Designing an antibody Fv against the GOLD domain of yeast P24B

The target is the GOLD domain of endosomal protein P24B from Saccharomyces cerevisiae: RRCFFEDLSKGDELSISFQFGDRNPQSSSQLTGDFIIYGPERHEVLKTVRDTSHGEITLSAPYKGHFQYCFLNENTGIETKDVTFNIHG

The starting antibody Fv, with each chain numbered sequentially, is: VH: QVQLVQSGAEVKKPGASVKVSCKASGYNFTGQFLHWVRQAPGQGLEWMGYILAKEDDRKYNEKFKGKATMTSDTSASTAYMELSSLRSDDTAVYYCARDLGYTFIFGYWGQGTTVTVSS VL: DIVMTQSPSTLSASVGDRVTITCKASQSIDDDLAWYQQKPGKAPKLLISDATSLQSGVPSRFSGSGSGTEFTLTISSLQPDDFATYFCQQDDSSILTFGQGTKLEIK

The two are predicted to dock like this:
């Protein structure tokens, strides 16, 4: 589980593009996982994307604060928990 | 203060179904994950899945897909779990739980609902 | 699924003893581990989050340590209220798993 933080002002746009790790060379399966955005107040969940290998999310910050976003791998037995992402404020 | 209050014990015959309720108070019900955890008699704990009412989002442990159906009623701040085609090995205590946020670690638990499946 | 293996399965001890319970993960889970206490007929109670973080209201005689694949729960001086079953749980994966439990009994 990997979590990151962003300090945002009300109306700031958070755009996240992400992809879970490389394919297992022994399999044609793509790595999958979950992505969650939490707001600054009482850890309220603002957005979820689950059971996916990749995604793109745009969120306008509803209020000022310390926003947190987390990536959780679903696949087990894989030592590398890689996520590639790009953030625009 | 956060509270999770579950429906009472149930005794069912094989082949029947049961719907367990979990009424939440003291927090914004739609903005937090609500999890279900099973404990068979004398056994450990098994995570069954979660629901997030805000996004109409559900995740099931594969072991319980087709057995369990999780739903919610936002106006009543209540989560439900229905177990179908009951067998004797579905006999367990079923807990609802809420995580701490940022993690899937359970800081708040319902009192448990005992479901007994017998002939 | 990440397999969580606790040892021992049962532990007998006396009031005042120092007690250590071990939890092993089948792969690295960093510090994404919780410890719970459960008494008969009761829901589990969270003791420790993130391997080492003691929850509010939990006595300071409880402590957690470890990272990666090996974790311990320690009770520094056992009290009568501490006889219970203890579970570890990982939240590193989106598929959550618990250890099988360690029953702590009075000697």
């Amino acid at each position: 589980r990997r979590c990151f933080f962003e300090d945002l002002s009300k109306g700031d746009e958070l755009s996240i593009s992400f992809q879970f790790g490389d394919r297992n060379p022994q399999s044609s399966s793509q790595l999958t996982g979950d992505f969650i955005i939490y707001g600054p107040e009482r850890h309220e969940v603002l957005k979820t994307v689950r059971d996916t290998s990749h995604g793109e999310i745009t969120l306008s910050a509803p209020y000022k604060g310390h926003f947190q976003y987390c990536f959780l791998n679903e696949n087990t037995g894989i030592e590398t928990k890689d996520v590639t992402f790009n953030i625009h404020g | 203060q956060v509270q999770l209050v579950q429906s009472g014990a149930e005794v069912k015959k094989p082949g029947a179904s049961v719907k367990v309720s979990c009424k939440a108070s003291g927090y914004n019900f739609t903005g937090q994950f609500l999890h279900w955890v099973r404990q068979a008699p004398g056994q450990g704990l098994e995570w069954m899945g979660y629901i997030l009412a805000k996004e109409d989002d559900r995740k099931y442990n594969e072991k319980f897909k087709g057995k369990a159906t999780m739903t919610s009623d936002t106006s009543a701040s209540t989560a439900y779990m229905e177990l179908s085609s009951l067998r004797s090995d579905d006999t367990a205590v079923y807990y609802c739980a809420r995580d701490l946020g940022y993690t899937f670690i359970f800081g708040y638990w319902g009192q448990g609902t005992t479901v007994t499946v017998s002939s | 699924d990440i397999v969580m293996t606790q040892s021992p399965s049962t532990l007998s001890a006396s009031v005042g003893d120092r007690v250590t319970i071990t939890c092993k993960a089948s792969q690295s889970i960093d510090d994404d581990l919780a410890w719970y206490q459960q008494k008969p007929g009761k829901a589990p109670k969270l003791l420790i989050s993130d391997a080492t973080s003691l929850q509010s209201g939990v006595p300071s005689r409880f402590s957690g340590s470890g990272s990666g694949t090996e974790f311990t729960l320690t009770i520094s001086s056992l009290q009568p209220d501490d006889f219970a079953t203890y579970f570890c749980q990982q939240d590193d994966s989106s598929i959550l798993t618990f250890g099988q439990g360690t029953k702590l009994e009075i000697k």

All structures and binding outcomes here are computed predictions, and none has been measured.

What does changing heavy-chain arginine 58 to threonine, together with heavy-chain tyrosine 102 to leucine, do to binding? It enhances predicted binding, and this variant becomes the template, the best design so far, on which further substitutions are made. Position 58 in CDR-H2 hydrogen-bonds to target Arg50 through its backbone with either side chain. In CDR-H3, Leu102 keeps the tyrosine's backbone hydrogen bond to target Arg1 and its packing against target Tyr38, His43 and Gln68. Light-chain Asp32 gains a hydrogen bond to the Arg1 backbone. Leucine may fit better, and removing a positive charge near Arg50 may help, but this trial cannot separate the two.

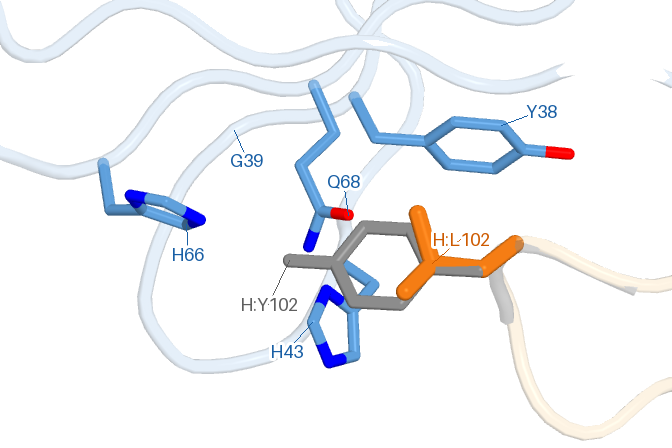
Heavy-chain tyrosine 102 to leucine, with the old side chain in gray, the new one in orange, and target residues including Tyr38, His43 and Gln68 in blue. Throughout, dashed lines are the polar contacts of just the one model drawn; only those that persist from model to model count as bonds in the text.

Does heavy-chain glutamine 32 to tyrosine improve binding, or is it a liability? It improves predicted binding slightly and joins the template. This CDR-H1 position keeps its hydrogen bond to the backbone of target Arg42 and now also rests against target Glu44. The ring probably adds a little contact surface while preserving the polar link.

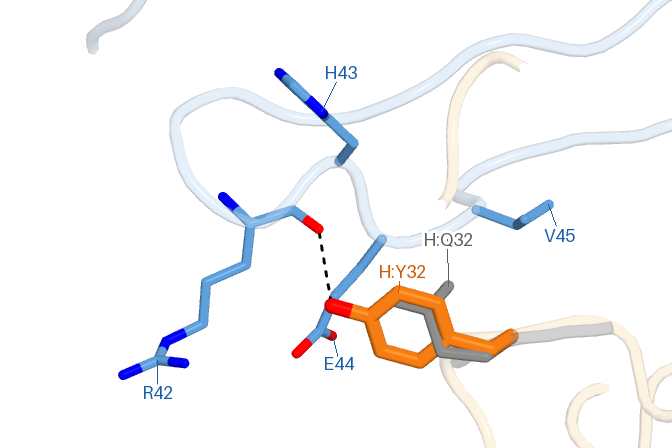
Heavy-chain glutamine 32 to tyrosine, beside target Arg42, His43, Glu44 and Val45.

Does the heavy-chain glutamate 55 to aspartate variant retain less affinity than the template? No, its predicted affinity is about the same, and Glu55 stays. Neither acid makes a lasting contact with the target from this CDR-H2 position, which may be why shortening the side chain matters little.

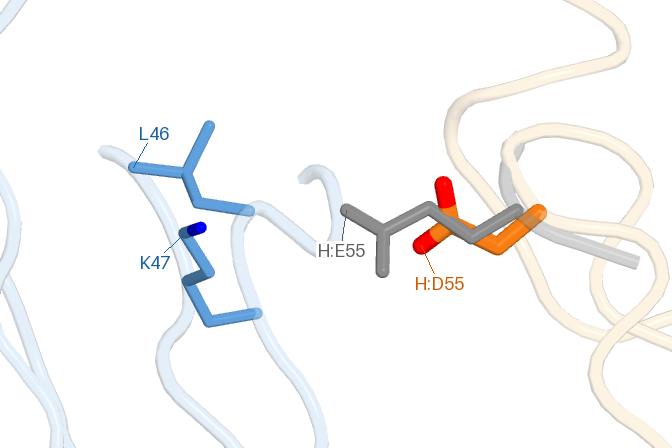
Heavy-chain glutamate 55 to aspartate, near target Leu46 and Lys47.

What happens to binding on changing heavy-chain threonine 30 to alanine? Predicted binding stays put, and so does the template. Neither residue steadily touches the target, and the contacts gained and lost elsewhere bring no net benefit.

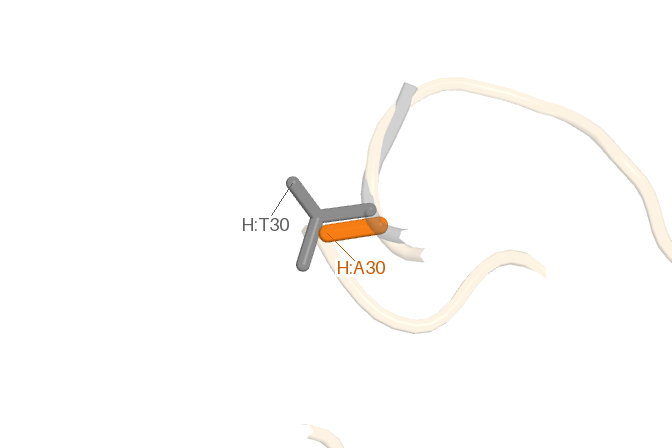
Heavy-chain threonine 30 to alanine, with no target residue close enough to be drawn.

Should heavy-chain phenylalanine 33 to serine be avoided? Yes, predicted binding drops, so Phe33 remains. Its ring reaches from CDR-H1 to lie against target Ile36 and Val45, whereas serine makes no stable contact. A small polar side chain probably leaves this hydrophobic patch poorly covered.

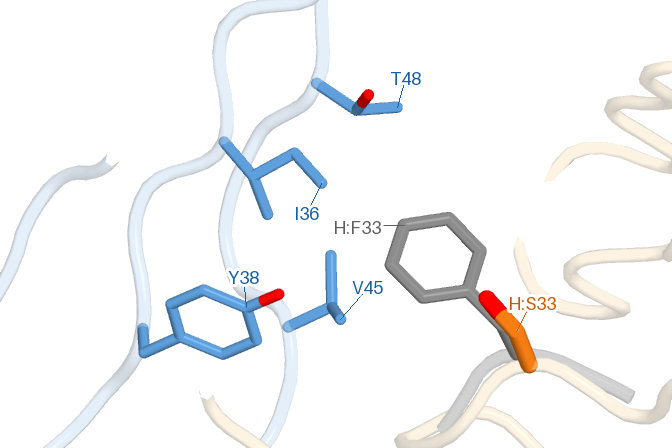
Heavy-chain phenylalanine 33 to serine, with target Ile36, Tyr38, Val45 and Thr48.

Is binding increased, decreased or unchanged by heavy-chain phenylalanine 33 to leucine with light-chain serine 28 to arginine? It is predicted to be essentially unchanged, and neither substitution is kept. Leu33 only grazes target Ile36 and Val45, while Arg28 in CDR-L1 loses the serine's backbone hydrogen bond to target Lys81. Leucine may preserve enough hydrophobic cover at position 33 where serine does not, although the second substitution clouds the comparison.

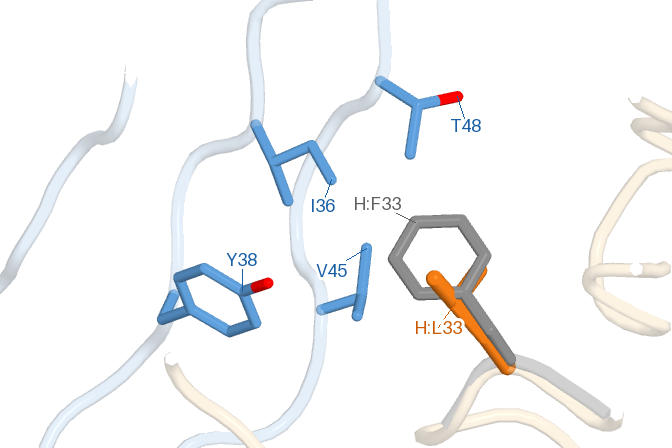
Heavy-chain phenylalanine 33 to leucine, with target Ile36, Tyr38, Val45 and Thr48.

What does heavy-chain phenylalanine 104 to leucine do to binding? It enhances modelled binding, and Leu104 enters the template. The phenylalanine in CDR-H3 presses against target Ile36 and Leu72, while the leucine only brushes target Tyr38 and Leu72. Elsewhere, heavy-chain Lys59 gains packing with target Arg50. The lighter contact at position 104 does not itself explain the improvement.

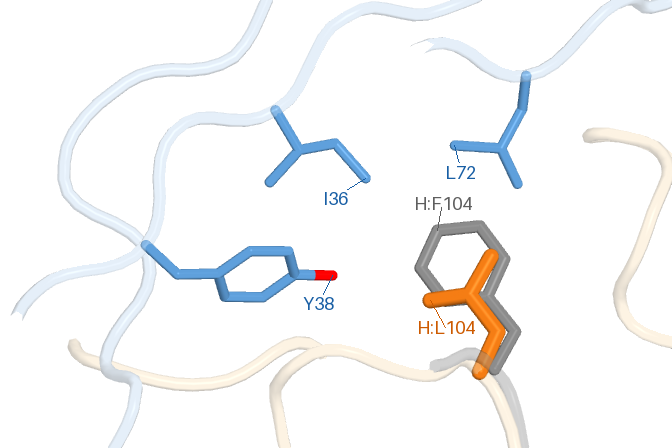
Heavy-chain phenylalanine 104 to leucine, facing target Ile36, Tyr38 and Leu72.

Does heavy-chain leucine 52 to valine improve binding, or is it a liability? Neither; it is predicted to be neutral, and Leu52 stays. The shorter valine no longer reaches target Val45 from CDR-H2. That contact may be dispensable, or offset by changes such as a new salt bridge between light-chain Asp30 and target Arg2.

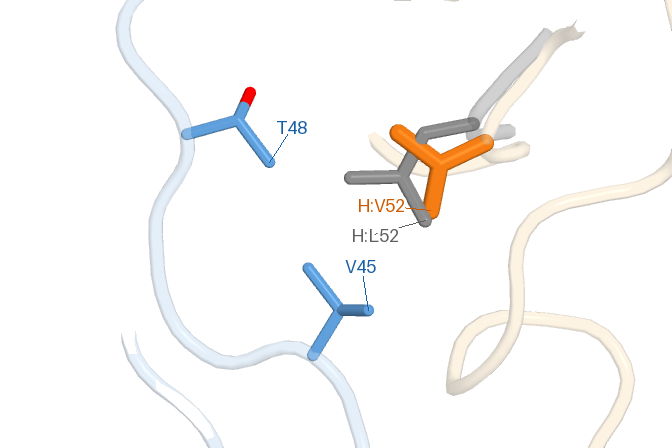
Heavy-chain leucine 52 to valine, near target Val45 and Thr48.

Does the heavy-chain threonine 58 to tryptophan variant retain less affinity than the template? No, it is expected to retain about the same, and Thr58 is kept. Like arginine and threonine before it, tryptophan hydrogen-bonds to target Arg50 through its backbone. A contact made by the main chain plausibly leaves latitude in side-chain size.

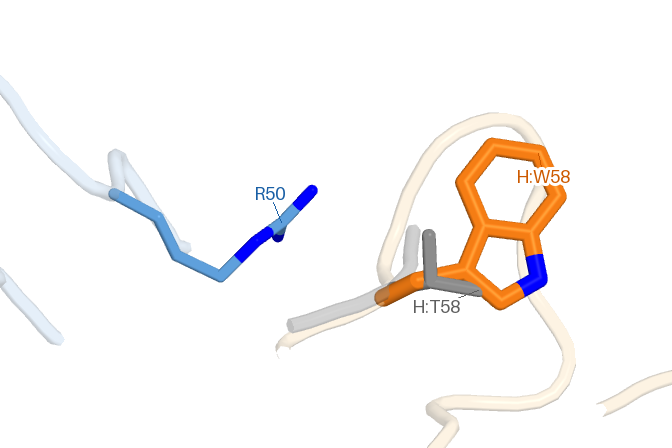
Heavy-chain threonine 58 to tryptophan, beside target Arg50.

What happens on introducing heavy-chain lysine 59 to phenylalanine along with light-chain aspartate 32 to tryptophan? Predicted binding decreases, and the template stands. Lys59 in CDR-H2 forms salt bridges with target Asp34, Asp51 and Glu74, whereas phenylalanine merely lies against target Arg50 and Glu74. In CDR-L1, Trp32 touches target Arg1 and Cys3 but gives up the aspartate's salt bridge to Arg1. Aromatic packing seems a poor exchange for paired charges, though either substitution could account for the loss.

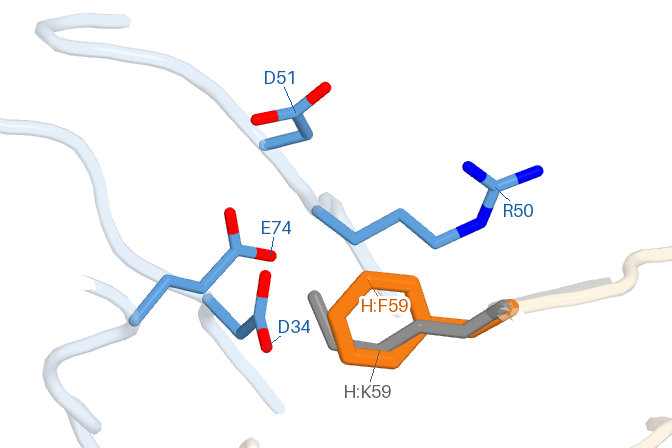
Heavy-chain lysine 59 to phenylalanine, among target Asp34, Arg50, Asp51 and Glu74.

Should heavy-chain leucine 102 to tyrosine be avoided? Yes, computed binding drops, and Leu102 remains. The tyrosine now contacts target Cys3, Phe5 and Cys70 as well as His43 and Gln68, but lacks the leucine's packing with target Tyr38 and backbone hydrogen bond to target Arg1. In this template, the larger ring appears to sit less favorably despite its wider reach. Because position 102 changes alone, this trial also suggests that leucine contributes to the gain in the first trial.

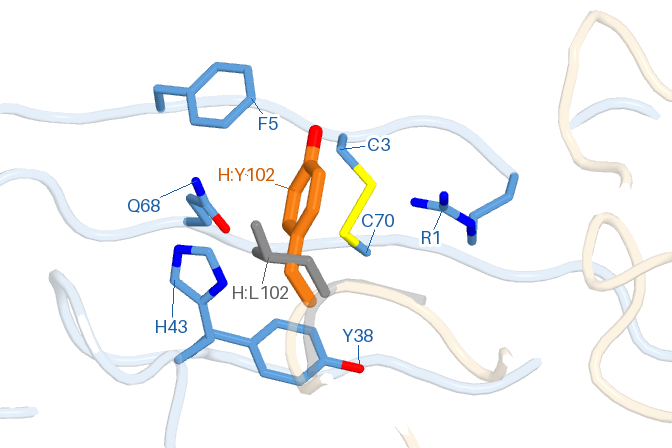
Heavy-chain leucine 102 to tyrosine, with target Arg1, Cys3, Phe5, Tyr38, His43, Gln68 and Cys70.

Is binding increased, decreased or unchanged by heavy-chain threonine 103 to methionine with light-chain glutamine 27 to valine? It is about unchanged in the prediction, and neither is adopted. Met103 in CDR-H3 touches target Arg1 more lightly than threonine does. Val27 in CDR-L1 still meets target Thr76 but cannot make the glutamine's hydrogen bond to the backbone of target Gly77. Gains elsewhere, including a salt bridge from heavy-chain Glu55 to target Lys47, may compensate.

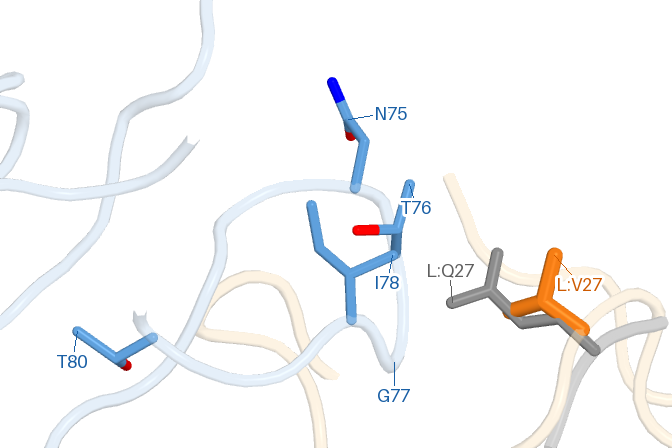
Light-chain glutamine 27 to valine, alongside target Asn75, Thr76, Gly77, Ile78 and Thr80.

What do heavy-chain phenylalanine 33 to tryptophan and heavy-chain leucine 102 to threonine together do to binding? They impair predicted binding severely, and both are discarded. Trp33 keeps contact with target Ile36 but trades Val45 for Thr48, and heavy-chain Leu52 also loses target Val45. Thr102 has the same partners as leucine, though it offers less hydrophobic surface. The bulky indole may disturb its neighbors, or threonine may fill its site poorly, but neither effect is isolated.

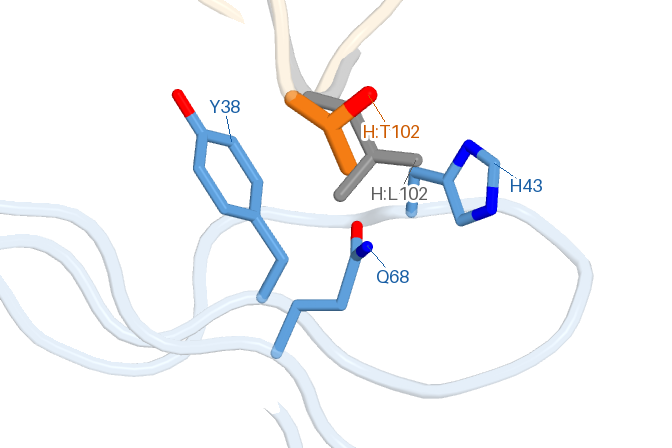
Heavy-chain leucine 102 to threonine, with target Tyr38, His43 and Gln68.

Does heavy-chain threonine 103 to histidine with heavy-chain leucine 104 to histidine improve binding, or is the pair a liability? Neither; it is modelled as neutral, leaving the template as it is. His103 keeps the packing with target Arg1 and adds a hydrogen bond to it. His104, like leucine, only skims target Tyr38 and Leu72, and also grazes target Ile36. These positions seem to tolerate polar rings, at least in combination.

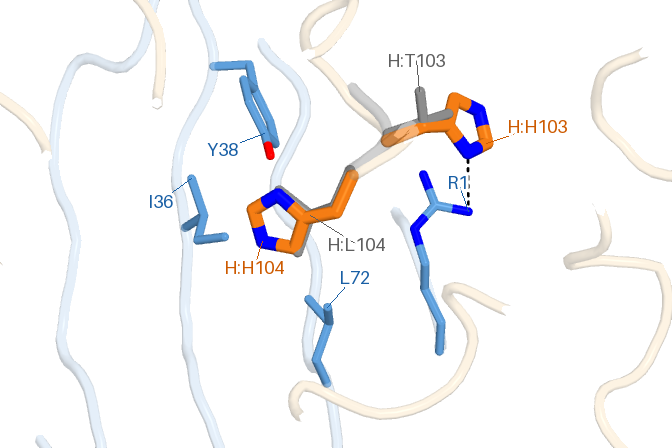
Heavy-chain threonine 103 to histidine and leucine 104 to histidine, with target Arg1, Ile36, Tyr38 and Leu72.

Does the heavy-chain tyrosine 32 to glutamate variant retain less affinity than the template? Yes, it is predicted to retain less, so Tyr32 stays. Glutamate has only glancing contact with target Arg42, His43 and Glu44, and lacks the hydrogen bond to the Arg42 backbone that both glutamine and tyrosine make. Heavy-chain Asn28 also loses its hold on Glu44. A likely reason is that a carboxylate cannot donate a hydrogen bond and is repelled by the target's nearby acid.

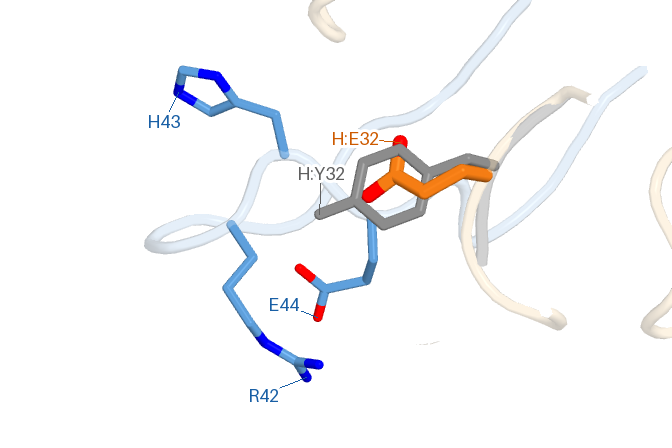
Heavy-chain tyrosine 32 to glutamate, beside target Arg42, His43 and Glu44.

What happens on introducing heavy-chain aspartate 57 to tyrosine and light-chain aspartate 32 to glutamine? Predicted binding decreases, and both aspartates stay. Tyr57 in CDR-H2 replaces a salt bridge to target Arg50 with packing against it and a hydrogen bond to target Asp51. Heavy-chain Thr58 also loses its backbone bond to Arg50. Light-chain Gln32 still lies against target Arg1, but with a hydrogen bond in place of the salt bridge. The lost charge pairs probably outweigh the new contacts, although the share of each substitution is unknown.

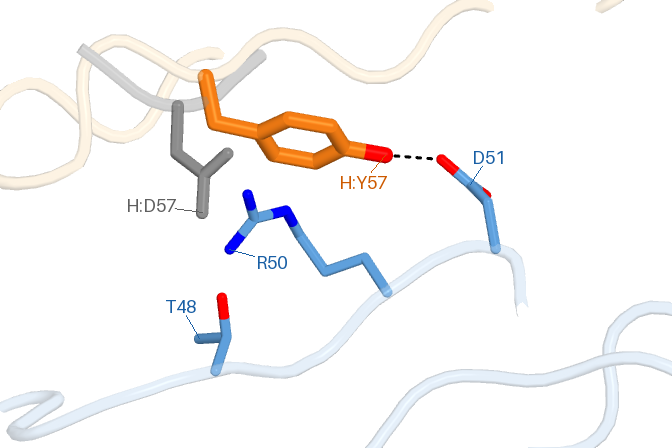
Heavy-chain aspartate 57 to tyrosine, near target Thr48, Arg50 and Asp51.

The best design overall carries four heavy-chain substitutions: glutamine 32 to tyrosine, arginine 58 to threonine, tyrosine 102 to leucine and phenylalanine 104 to leucine. It is predicted to bind far better than the starting design, and its interface is modelled with confidence.

Its sequence is: VH: QVQLVQSGAEVKKPGASVKVSCKASGYNFTGYFLHWVRQAPGQGLEWMGYILAKEDDTKYNEKFKGKATMTSDTSASTAYMELSSLRSDDTAVYYCARDLGLTLIFGYWGQGTTVTVSS VL: DIVMTQSPSTLSASVGDRVTITCKASQSIDDDLAWYQQKPGKAPKLLISDATSLQSGVPSRFSGSGSGTEFTLTISSLQPDDFATYFCQQDDSSILTFGQGTKLEIK

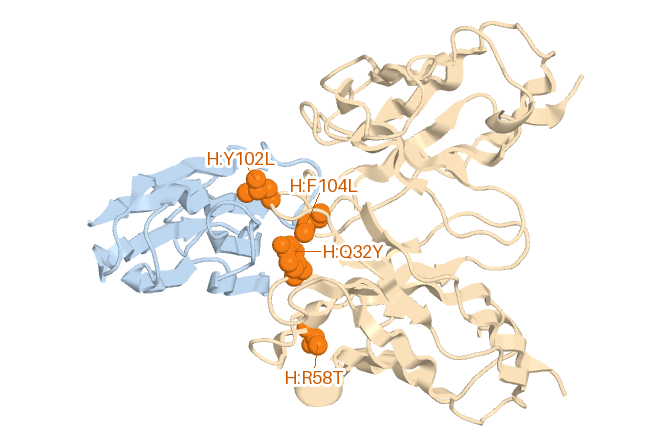
The whole final complex, with the target in pale blue, the antibody in pale orange and the side chains that differ from the start as orange spheres.

Against this target, the predictions favor matched charges around moderately sized hydrophobic side chains. Light-chain Asp32, Asp50 and Asp91 pair with target Arg1, heavy-chain Asp57 with target Arg50, and heavy-chain Lys59 with target Asp34, Asp51 and Glu74. Backbone hydrogen bonds link heavy-chain Gly31 to target Val45, and light-chain Asp92 and Ser94 to target Arg1 and Asn73, respectively.

On the heavy chain, the predictions prefer leucine to the original aromatic residues at positions 102 and 104. Position 33 suits phenylalanine, or possibly leucine, over target Ile36 and Val45. Position 32 suits a neutral hydrogen-bond donor, with tyrosine slightly ahead of glutamine. Heavy-chain positions 30, 52, 55 and 103 tolerate the substitutions tried, and position 58 accepts threonine or tryptophan.

The predictions argue against serine at heavy-chain position 33, an acid at heavy-chain position 32, tyrosine at heavy-chain position 102 and, above all, heavy-chain Trp33 combined with Thr102. They also favor keeping the salt bridges of heavy-chain Asp57, heavy-chain Lys59 and light-chain Asp32 over exchanging them for neutral contacts, although that evidence comes from paired substitutions that each remove light-chain Asp32.